Fitting a nanobody to a helix on a tail fiber assembly protein

A helix that mixes greasy and polar side chains poses a double problem: a binder must cover the hydrocarbon closely while giving the charges and amides partners to replace the water they lose. The site on this tail fiber assembly protein from Enterobacterales was such a surface, flanked by a loop carrying an arginine. All structures and binding effects described here were predicted by computer, and none was measured.

Target sequence: MNDVYAVVDNNVVINVIIWDGISEWKPEAGNLVPLNGDAGIGWSYSDGVFTAPPPPERSHNALVAEAELQKSALLTVANNAIAPLQDAVDLEMATDDEQTLLLAWKKYRVLLNRVDTSAAPEIEWPTQPGERAS

Starting nanobody: QVQLQESGGGLVQAGGSLRLSCAVSGITSSNYNVYWYRQAPGKQRELVAIILGLNATAYADSAKGRFTISRDNTKNTVYLQMDNLKPEDTAVYYCNARWRGREYWGQGTQVTVSS

Numbering runs sequentially along each chain rather than following an antibody scheme. At the start, the nanobody's CDR2 lay against target L69, A73, L74 and V77, and its CDR1 met target Q70. Its framework and CDR3 supplied polar partners for target R58, S59 and E66. Every swap below was in the nanobody, and each variant was compared with the parent, the best design up to that point.

With A58M/R100V, predicted binding was weaker. In CDR2, A58 had rested on target L69, while R100 in CDR3 had no lasting contact. The variant could not be placed reliably on the target, so its own contacts were unknown. Methionine may have been too long for the space, though the valine could also have been responsible.

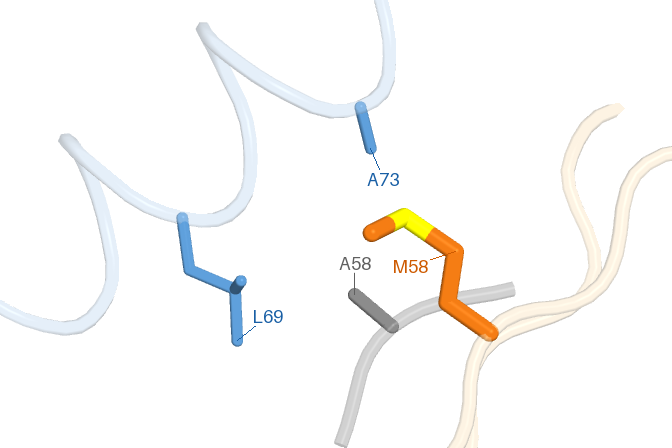
A58M beside target L69 and A73, with the old side chain in gray, the new one in orange and target residues in blue. The close-ups each come from a single predicted structure, whose polar contacts are dashed; only those that persist from model to model count as bonds in the text.

T57N/G101N was computed to be unfavorable and yielded no dependable pose. T57 in CDR2 had only grazed target A73, and G101 in CDR3 had no regular partner, so lost contacts offered little explanation.

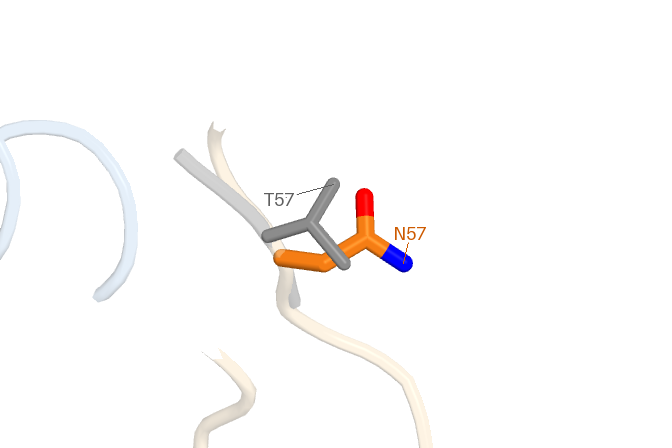
T57N, with no target residue near enough to be drawn.

Y35Q/Y59N was expected to hurt, and its placement was uncertain. Y35 in CDR1 had both packed against and hydrogen-bonded to target Q70, whereas Y59 in CDR2 just brushed target L69. Glutamine can form hydrogen bonds, but it lacks the broad ring that may have mattered at position 35.

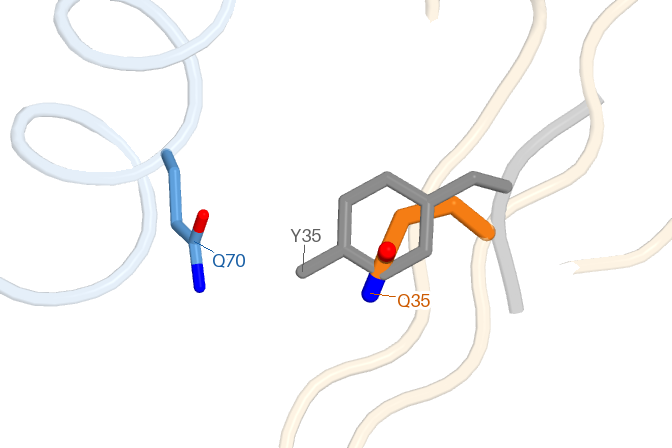
Y35Q beside target Q70.

Predicted affinity decreased with L52N/A56L, for which no clear binding mode emerged. Both positions lay in CDR2, where L52 had covered target A73 and L74, and A56 had touched target V77. An amide would be a poor cover for hydrocarbon, and leucine might have crowded the alanine's place.

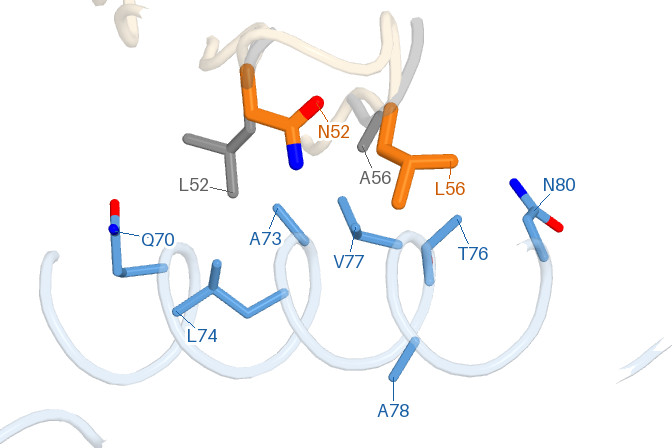
L52N/A56L laid onto the parent's pose, near target Q70, A73, L74, T76, V77, A78 and N80.

The Y35W/L52I/A56M variant was less likely to bind, by the model, and did not settle into a trustworthy pose. All three side chains remained largely hydrophobic, but their shapes changed opposite target Q70, A73, L74 and V77. Greasiness alone was apparently not enough.

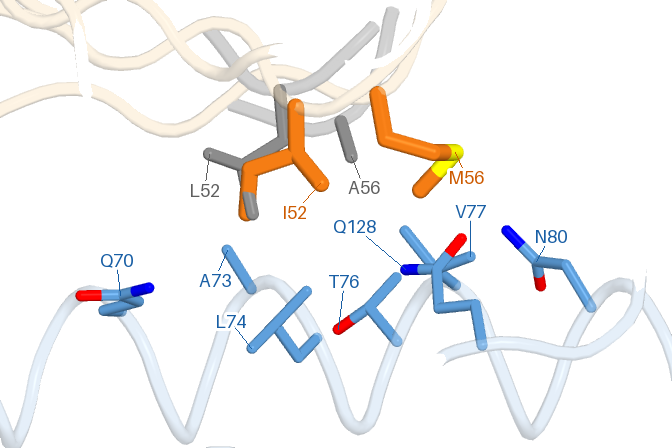
L52I/A56M near target Q70, A73, L74, T76, V77, N80 and Q128.

For Y35S/R100S, predicted binding was weaker and the pose unresolved. Serine kept a hydroxyl at position 35, but on a side chain probably too short to reach target Q70 as tyrosine had. The other swap removed a CDR3 charge that had no steady partner.

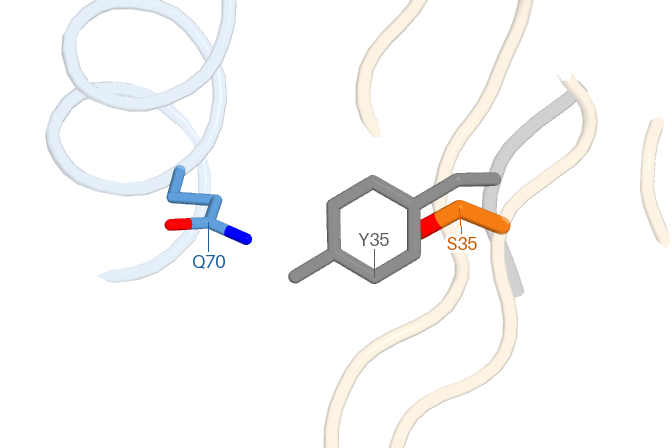
Y35S beside target Q70.

Y35L/A56E/E103Y was computed to be unfavorable, with no credible docking arrangement. It removed the tyrosine that met target Q70, put a charge where alanine had faced target V77, and gave up the salt bridge from E103 in CDR3 to target R58. Any of these could have been costly.

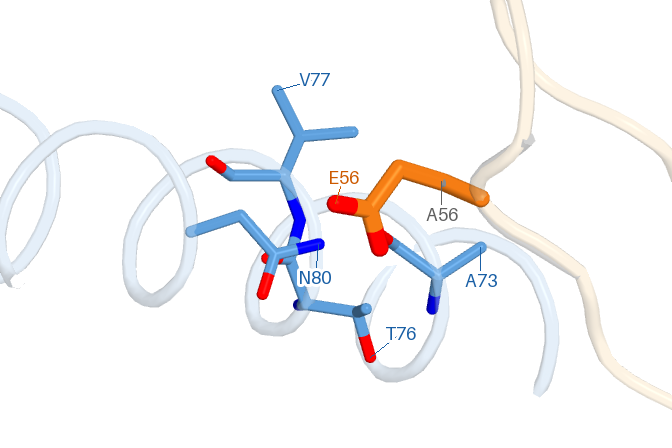
A56E laid onto the parent's pose, near target A73, T76, V77 and N80.

Y35N/R100S lowered predicted affinity and left the nanobody's position in doubt. Asparagine, like serine, was a short polar substitute for the ring against target Q70. Because both variants also carried R100S, neither isolated the role of the tyrosine.

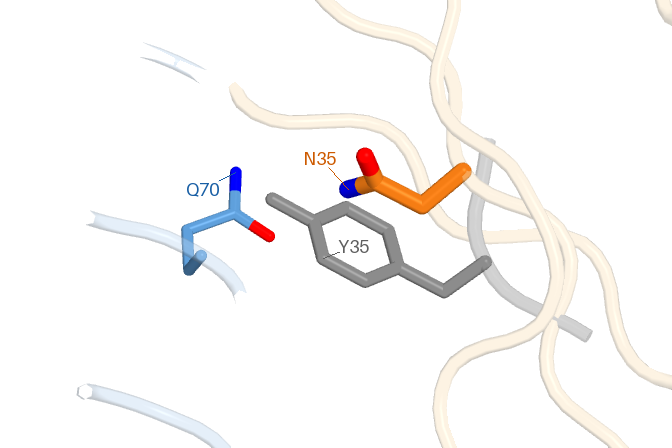
Y35N beside target Q70.

N33H/I50E/A58V was expected to hurt, and no reliable complex was obtained. N33 in CDR1 had made no consistent contact, but I50 and A58 in CDR2 had both leaned on target L69. Glutamate would bring a charge against that leucine and toward the acidic target E66, while valine would add a branch where a methyl group had sufficed.

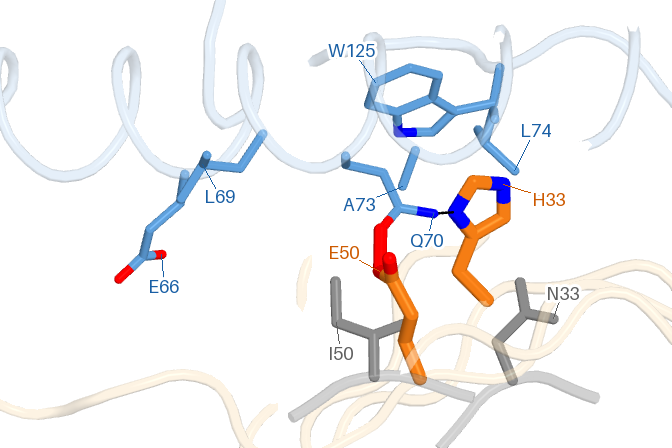
N33H/I50E near target E66, L69, Q70, A73, L74 and W125.

Predicted binding was weaker with L52I/A56W, whose orientation remained uncertain. Isoleucine moved the branch closer to the backbone opposite target A73 and L74. Tryptophan put a large ring in place of the methyl facing target V77, which may have held the loop away from the helix.

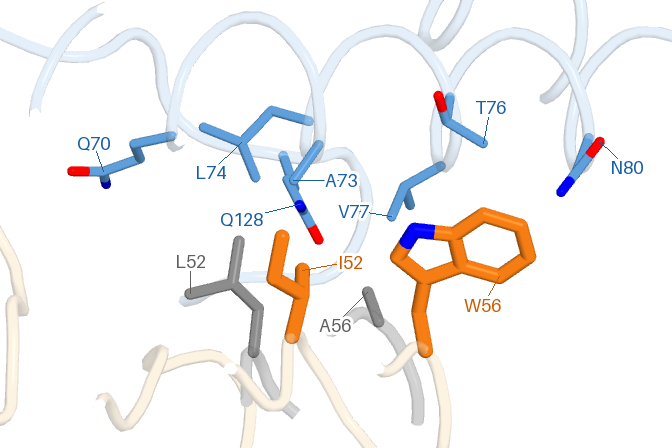
L52I/A56W near target Q70, A73, L74, T76, V77, N80 and Q128.

L52T/Y59Q/E103I made the nanobody less likely to bind, by the model, and gave no convincing pose. Threonine offered less hydrocarbon to target A73 and L74, and isoleucine could not pair with target R58 as glutamate had. Y59 had little contact to lose.

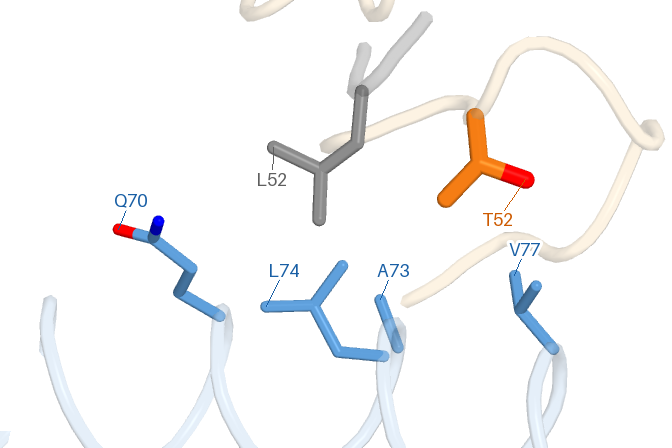
L52T near target Q70, A73, L74 and V77.

L52F/N55D was computed to be unfavorable, and its binding mode was unclear. A rigid ring may have fitted target A73 and L74 less well than leucine. The aspartate added a charge at a CDR2 position with no stable contact, and its effect could not be separated.

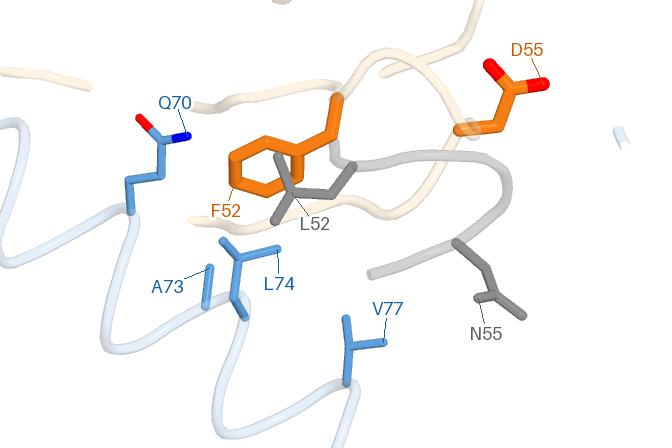
L52F/N55D near target Q70, A73, L74 and V77.

With N31S/Y32F, predicted binding was stronger, and this variant became the parent. Neither CDR1 position held a steady contact before or after. The pose shifted, and framework residues L11 and R45 stopped packing against target I18 and R58, respectively. The contacts did not explain the gain, which may have come indirectly through the shape of the loop.

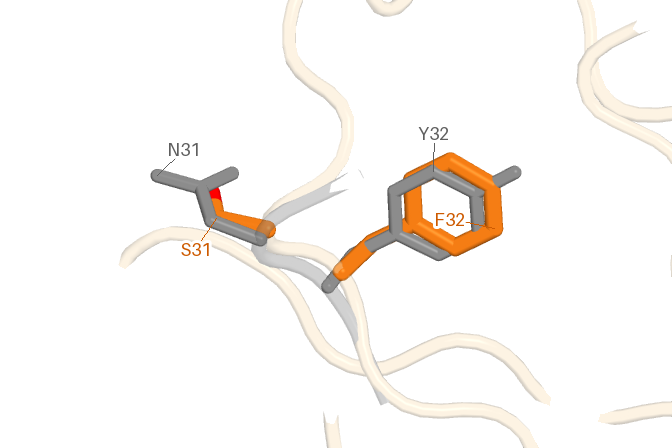
N31S/Y32F with the old nanobody laid onto the new pose, and no target residue close enough to draw.

Predicted affinity increased with L52M/L54P/A58S, and all three CDR2 swaps were carried forward. M52 covered target A73, L74 and V77, as leucine had in the shifted parent. S58 kept the alanine's packing on target L69 and A73 and added a hydrogen bond to the L69 backbone, suggesting that a small polar group suited this spot. Position 54 stayed free of regular contacts, though proline may have stiffened the loop. Elsewhere, nanobody I50 gained packing on target Q70, and nanobody R98 gained a hydrogen bond to it. No single swap could be credited.

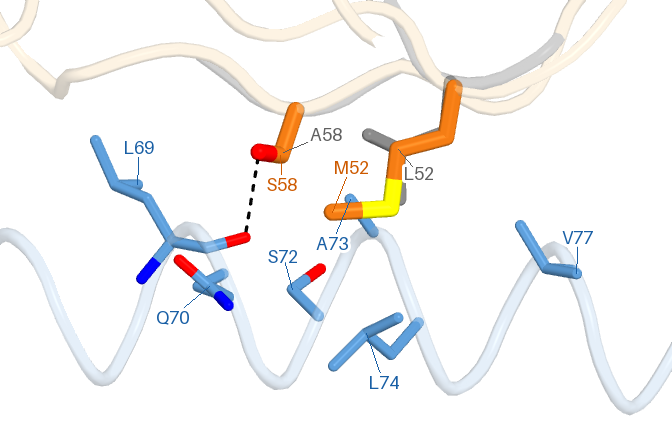
L52M/A58S near target L69, Q70, S72, A73, L74 and V77.

T28S/N33D was expected to help and was kept in the new parent. Both CDR1 positions lacked persistent target contacts with either the old or the new residues, and the hydrogen bond from nanobody R98 to target Q70 disappeared. The contacts therefore gave no reason for the improvement.

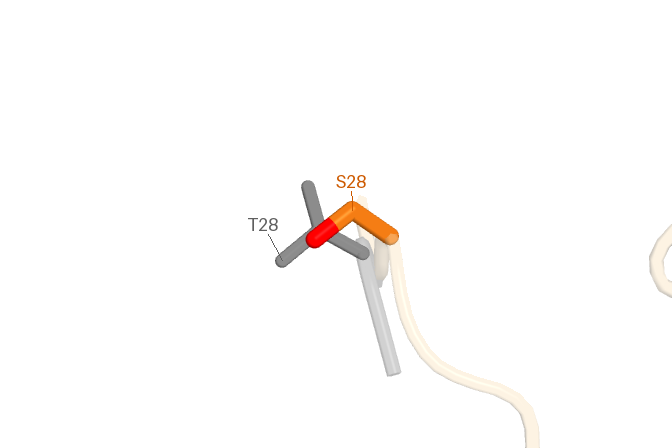
T28S with the old nanobody laid onto the new pose, and no target residue within drawing range.

For M52L/P54N, predicted binding was far weaker, with no dependable pose, so the parent stood. M52 had packed on target A73, L74 and V77, while P54 had no steady partner. Leucine had reached the same patch in an earlier parent, so the loss of proline's constraint was a plausible cause, although the two swaps were not tested apart.

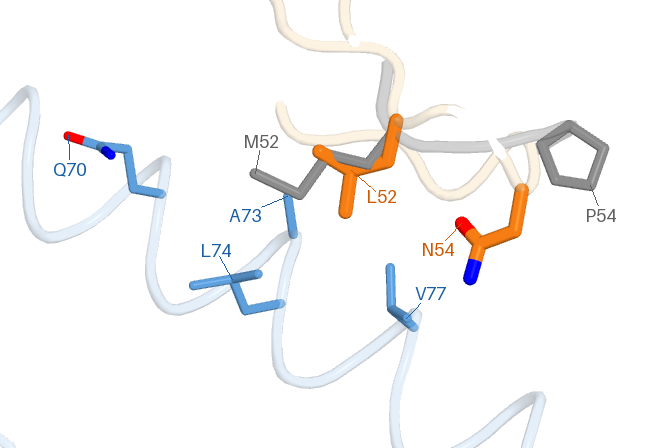
M52L/P54N laid onto the parent's pose, near target Q70, A73, L74 and V77.

The best design overall carried T28S/N31S/Y32F/N33D/L52M/L54P/A58S. Its predicted binding was far stronger than that of the starting nanobody, though its modelled interface was only moderately certain.

Final nanobody: QVQLQESGGGLVQAGGSLRLSCAVSGISSSSFDVYWYRQAPGKQRELVAIIMGPNATSYADSAKGRFTISRDNTKNTVYLQMDNLKPEDTAVYYCNARWRGREYWGQGTQVTVSS

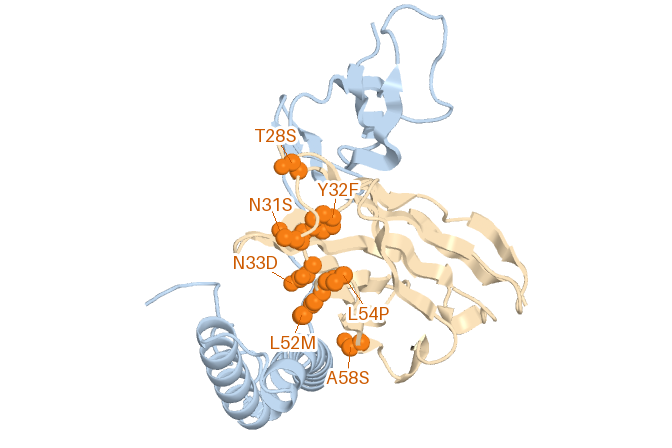
The whole final complex, with the target in pale blue, the nanobody in pale orange and side chains that differ from the start as orange spheres.

The predictions favored close, modestly sized hydrophobic cover along the target helix: nanobody L47 and I50 on target L69, M52 on target A73, L74 and V77, and the small A56 on target T76 and V77. Nanobody Y35 laid its ring against target Q70. Polar partners completed the interface, with nanobody S58 bonding to the backbone of target L69, N55 to target N80, Y37 and R98 to target E66, and Q44 to target S59. Away from direct contact, they favored the new CDR1 residues and proline at 54, each as part of a group of swaps.

The predictions argued against replacing Y35, enlarging A56, putting a charge at 50, or placing larger hydrophobic residues at 58. At 52, they disfavored variants with polar, beta-branched or aromatic side chains. Since every variant combined swaps, these were patterns rather than isolated effects, but together they pointed to a binder that fits the helix without crowding it and meets its polar groups with matching partners.